Side-chain replacements in a minibinder against a DUF7674 protein

The target was a DUF7674 domain-containing protein from Sphingobacteriaceae: MIYDEQICELLKIEVPEIKNDGYSLNSTDCISGIKLLTMYTAKLIEKGSVEGVQKCFLLAEQFMVNGSRLVKSVLTAQFLIRIYPMLKPEKVQNYPFQTLLTGHLLSQYRYSINMDKW

The starting design was a 65-residue minibinder: SNLSKEERKKEFKKEARELARDYKNNGVSENTLDAKVLKLIEKYDLPIPYGFLQLKKIKAEVSKE

The two are predicted to dock like this:
Amino acid sequence: MIYDEQICELLKIEVPEIKNDGYSLNSTDCISGIKLLTMYTAKLIEKGSVEGVQKCFLLAEQFMVNGSRLVKSVLTAQFLIRIYPMLKPEKVQNYPFQTLLTGHLLSQYRYSINMDKW
Amino acid sequence: SNLSKEERKKEFKKEARELARDYKNNGVSENTLDAKVLKLIEKYDLPIPYGFLQLKKIKAEVSKE
């Protein structure tokens, strides 16, 4: 079980290199922490960093498995808007990052692609 | 509530548009907008991805006003 107050600290522990890119993790606000994870993941996709993206997807998976309803909801919304469009085959030039999605994150990706038709 | 799925979608969009205008016009933070939309999604018993895809469209529409 991951509590809302732990989101930003877990991001610092698991993805410490975010600080090196000038991003701040001074908030205990879980929404801000999830938005930061999302933005950094998008940056890594743009850079083509397979190892970095895999690490961020694994952390996102932990939040989807063990996070609160709020954390899971915000993560779902953020990845839907920012990450999943970058994973379309016609958008991916160097690496099929879609293949790094596993578990609950993959299930949410598949569920999300039909929501325009819901 | 007793609303049908289509009525819930319609009422959600109406309220979400009001929230998006408040966000655009009154200096409401994006985190505040997102939190209010999550409550609205819960109010109308909608899938979270549906609600946020609609919000994206609504924000684009409101930005042109």

The site was mostly helical. On the target, it ran from S73, T76 and A77 across hydrophobic I81, Y111 and M115 to the terminal W118, with charged K35, R69, R82 and D116 nearby. All structures and outcomes here were computed, and none was checked by experiment.

The first variant, K9V/P47F, changed two binder residues touching target W118. K9 in helix 1 also hydrogen-bonded to its backbone, while loop residue P47 reached target Y111 and M115. Predicted affinity was lower. No reliable pose emerged, but losing the hydrogen bond or the proline's rigidity could have been responsible.

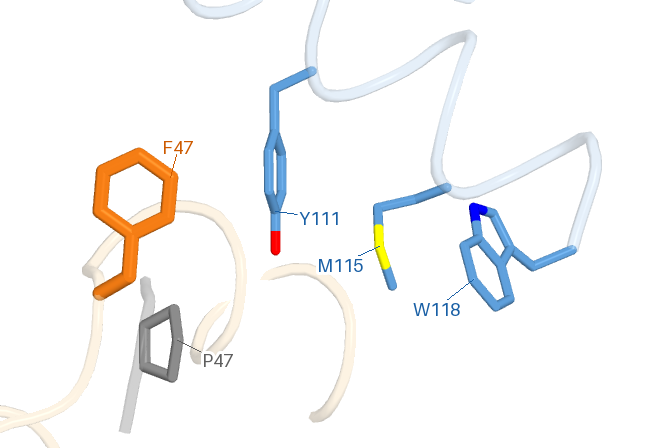
P47F beside target Y111, M115 and W118, with the old side chain gray, the new one orange and target residues blue. These views use one predicted model apiece and draw its polar contacts as dashes; a bond that most other predictions lack is treated as absent in the text.

E42D shortened a helix 2 side chain that formed a salt bridge with target R69. This variant was predicted to bind better and became the running best. Aspartate made the same bridge, so the contacts did not explain the gain, though a shorter side chain has less freedom to lose on binding.

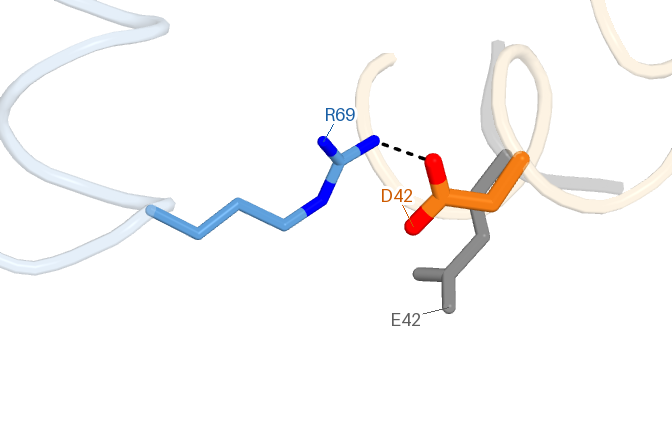
E42D beside target R69.

K39A/D42K replaced a helix 2 lysine with no lasting target contact and the aspartate paired with target R69. Predicted affinity fell sharply, and the binder could not be placed with confidence. Putting a positive charge opposite arginine was the likelier cause.

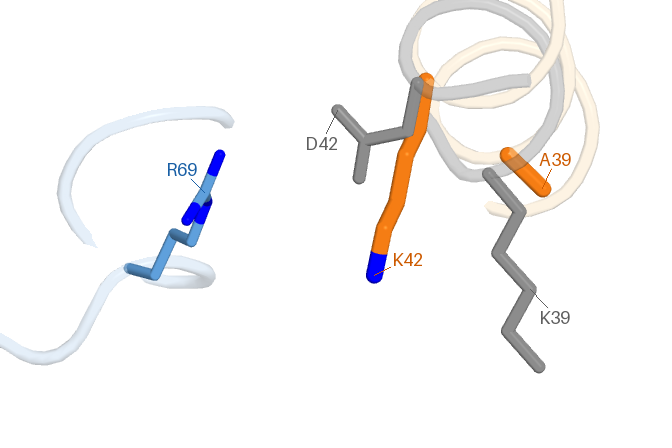
K39A/D42K with target R69.

D42K/K56Q combined the same charge reversal with a replacement in helix 3, where K56 rested against target I81. It was expected to be a much weaker binder. Its pose was uncertain, and the two effects could not be separated.

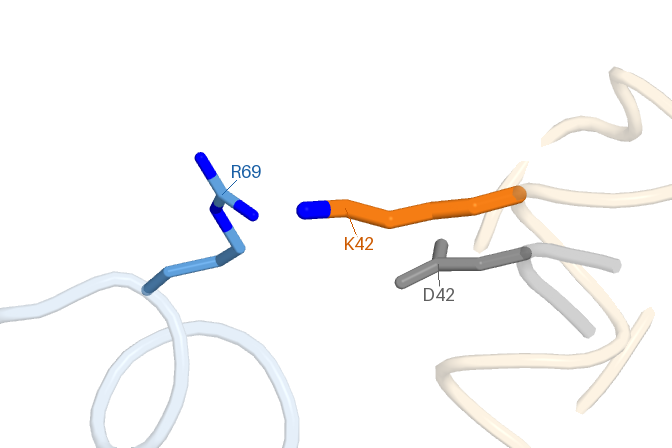
D42K near target R69.

K10E/K56Q again replaced the lysine on target I81, along with a helix 1 lysine that made no regular target contact. The pair was predicted to bind far worse. Both replacements made the binder more negative, but without a dependable pose the cause stayed unclear.

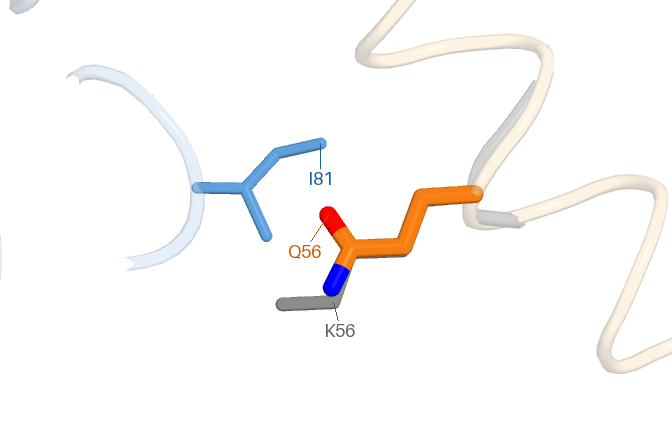
K56Q beside target I81.

P47Y/L53I changed the loop proline and a helix 3 leucine lying against target L80, M115 and D116. Predicted affinity was much lower, with no settled pose. Tyrosine may have crowded the loop, or isoleucine's branch near the backbone may have suited the helix poorly.

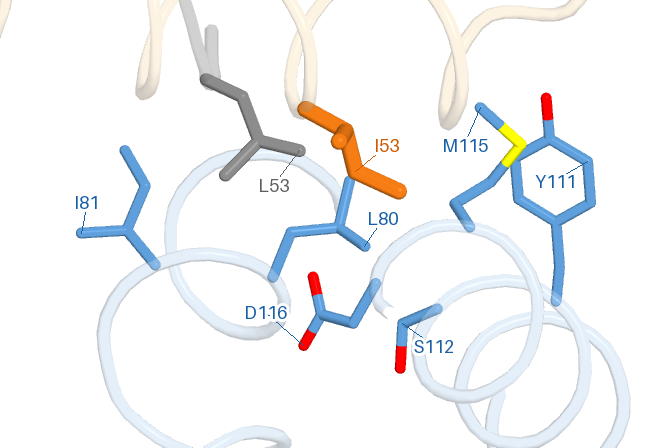
L53I among target L80, I81, M115 and D116.

D42K was then made alone, at the position bridging to target R69. It was predicted to bind far worse. Although the pose was unreliable, this showed that the reversal sufficed for a large loss, probably by turning attraction into repulsion.

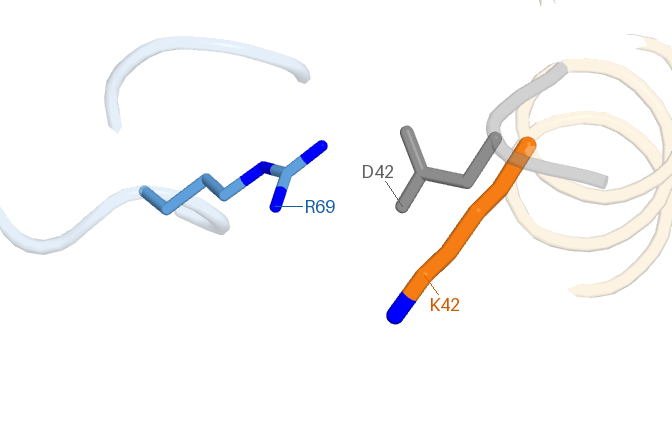
D42K and target R69.

P49E/F52W altered helix 3, where P49 nestled among target T76, Y111, S112 and M115, and F52 touched target A77. A much weaker binder was expected. No clear pose formed, leaving a buried charge and an oversized ring as possible explanations.

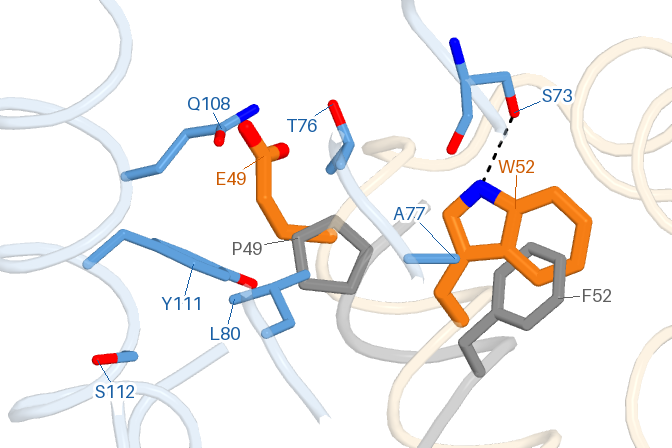
P49E/F52W with target T76, A77, Y111 and S112.

D42K/P49E replaced both the partner of target R69 and that nestled proline. Predicted affinity dropped steeply, and the placement was again uncertain. Since D42K had done as much alone, this said little about P49E.

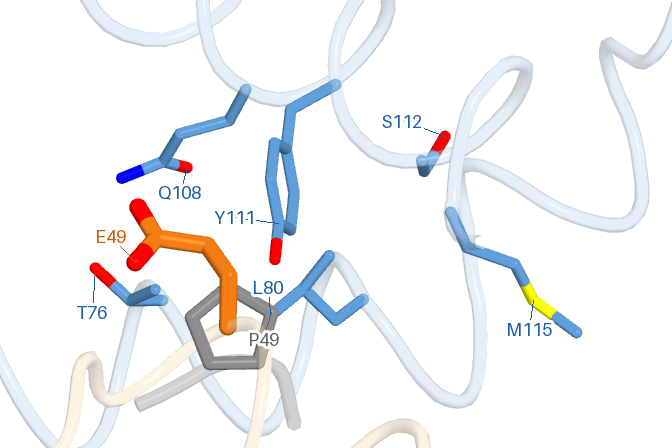
P49E among target T76, Y111, S112 and M115.

L38F/K56Q changed a helix 2 leucine touching target S73 and the lysine on target I81. The variant was predicted to bind far better, and both replacements joined E42D in the running best. F38 covered target S73, V74 and A77, while Q56 hydrogen-bonded to the backbone of target I81. Elsewhere, binder D34 gained a hydrogen bond to target Q78, binder L53 reached target I81 and Y84, and binder N31 let go of target D29, I31 and S32.

A broad ring plausibly suited that patch of small side chains, but neither replacement could be credited alone. K56Q had also appeared in two losing pairs, a reason for caution in judging a replacement by its company.

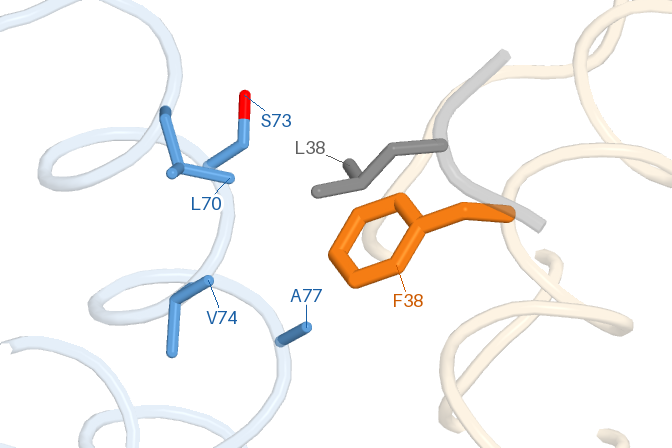
L38F with target L70, S73, V74 and A77.

D34Q swapped the helix 2 aspartate bonded to target Q78 for a longer, neutral amide. Predicted affinity was far below that of the running best. The hydrogen bond survived and binder N31 now leaned on target K35, but binder E30 lost its salt bridge to that lysine, and binder L53 left target I81 and Y84. Aspartate's charge or shorter reach may have helped seat the wider interface.

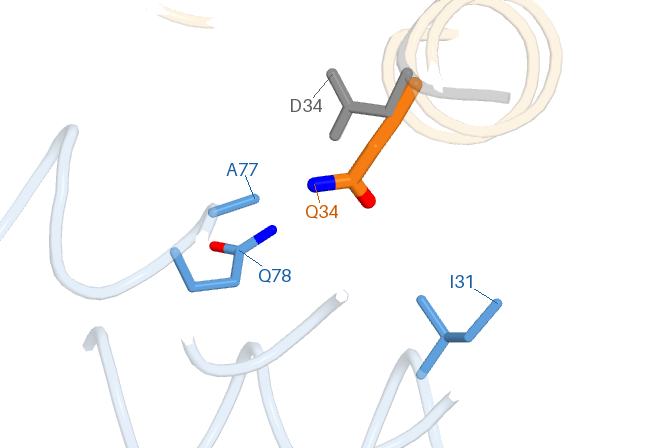
D34Q near target I31, A77 and Q78.

N31D/F38E put acids in place of a helix 2 asparagine hydrogen-bonded to target K35 and the ring covering target S73, V74 and A77. It was expected to be a weaker binder. E38 only grazed target S73. D31 formed a salt bridge with target K35, which binder E30 left to join binder D34 in bridging to target R82. The new charge pairs apparently could not repay the lost nonpolar contact.

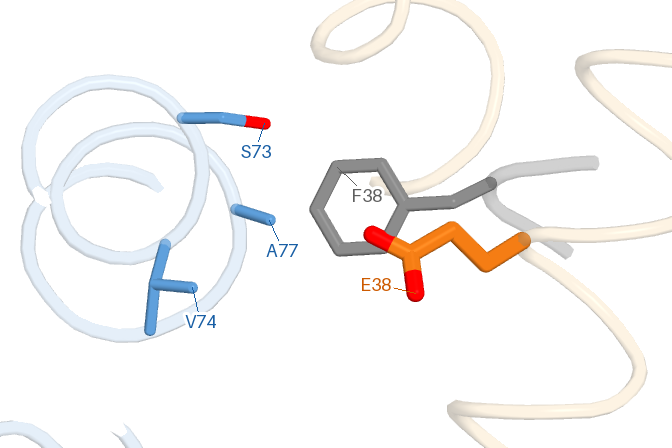
F38E beside target S73, V74 and A77.

P49E/Y50W replaced the helix 3 proline by target T76 and Y111, and its neighbor, which lay against target M115 and W118. This was predicted to bind much worse. With no trustworthy pose, the larger ring's effect could not be told from the glutamate's.

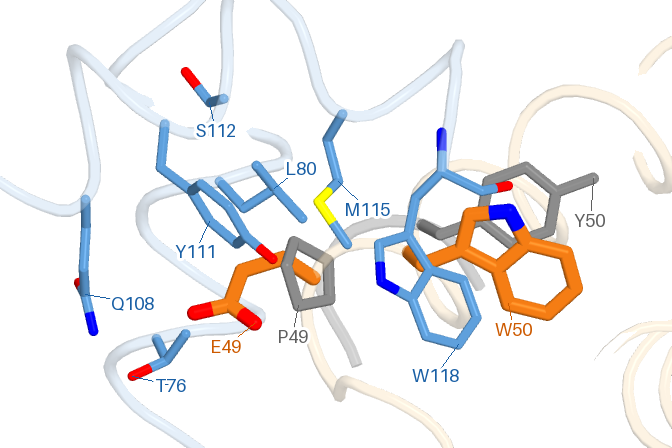
P49E/Y50W with target T76, Y111, M115 and W118.

K5M/K10E changed two helix 1 lysines, of which only K5 steadily touched the target, at W118. Predicted affinity was higher, and the running best took on both replacements. M5 stayed against target W118, and E10 had no lasting contact. Methionine may have been a better nonpolar partner for the indole ring, though the shift in overall charge could also have mattered.

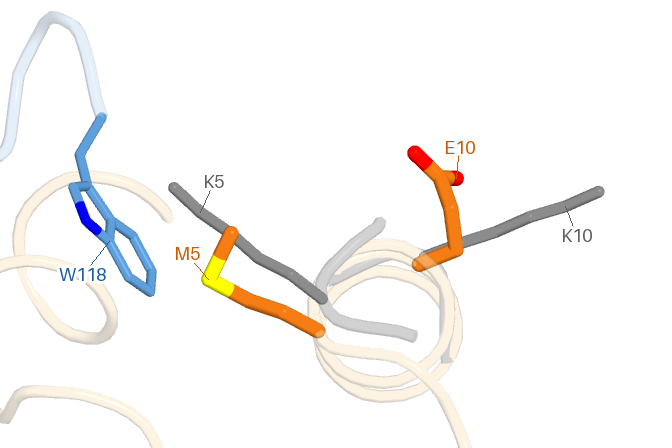
K5M/K10E with target W118.

P49E alone replaced the proline among target T76, Y111, S112 and M115. The result was expected to be a far weaker binder and had no convincing pose. As in all the pairs containing it, glutamate probably fitted badly where a compact, uncharged ring had sat.

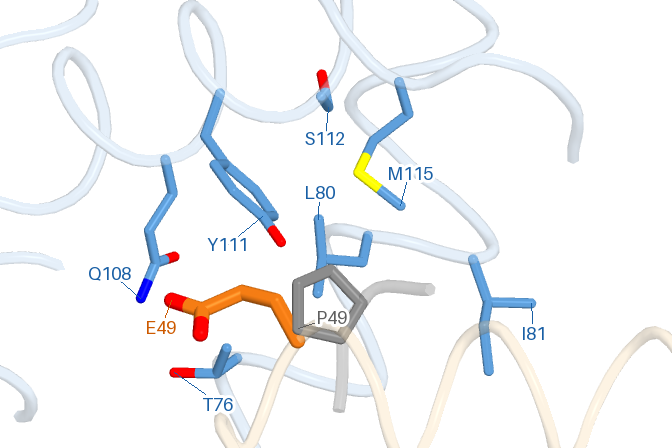
P49E surrounded by target T76, L80, Y111, S112 and M115.

Q56R/K57T changed the helix 3 residues that hydrogen-bonded to the backbone of target I81 and formed a salt bridge with target D116. Predicted affinity was much lower, and the pose was unresolved. Losing either interaction, or bringing arginine near target R82, could have contributed.

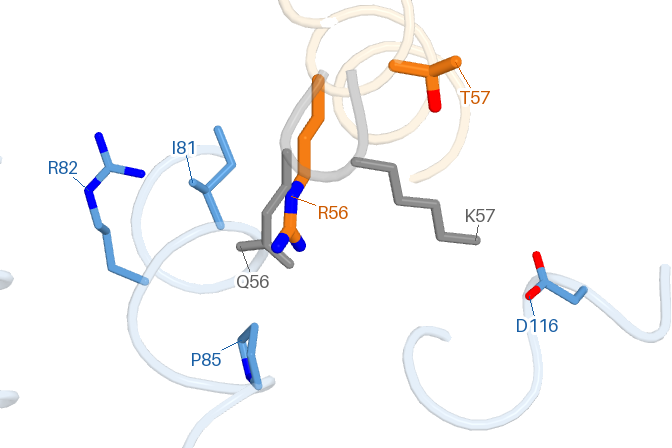
Q56R/K57T near target I81, R82, P85 and D116.

The best design overall carried K5M/K10E/L38F/E42D/K56Q and was predicted to bind far better than the start, with a confidently modelled interface: SNLSMEERKEEFKKEARELARDYKNNGVSENTLDAKVFKLIDKYDLPIPYGFLQLQKIKAEVSKE

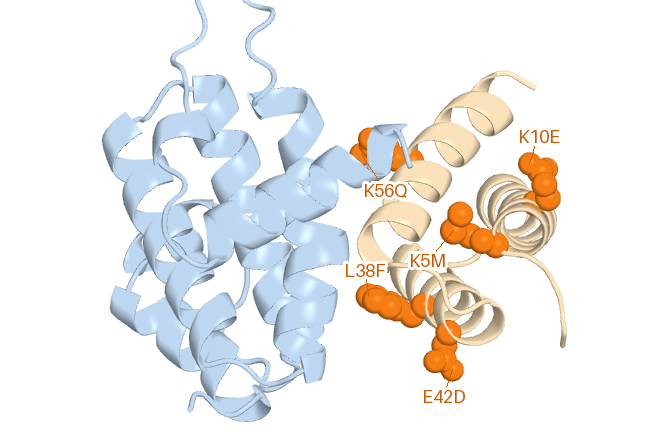
The final complex, with the target pale blue, the binder pale orange and side chains that differ from the start as orange spheres.

Against this target, the predictions favored a largely nonpolar center: an aromatic ring at binder position 38 over target S73, V74 and A77, and proline at 49 against target T76, Y111, S112 and M115. Binder I48, F52 and L53 extended that surface, while binder M5, K9, L46, P47 and Y50 gathered around target W118, although none of these was varied alone.

Around that center, they favored aspartate at binder position 34 for target K35 and Q78, with glutamine at 56 for the backbone of target I81 and lysine retained at 57 for target D116. Aspartate was also preferred at binder position 42, though its bridge to target R69 was not among the final contacts. The clearest things to avoid were lysine at 42, glutamate at 49 and glutamine at 34, and, less certainly, trading the ring at 38 for extra salt bridges.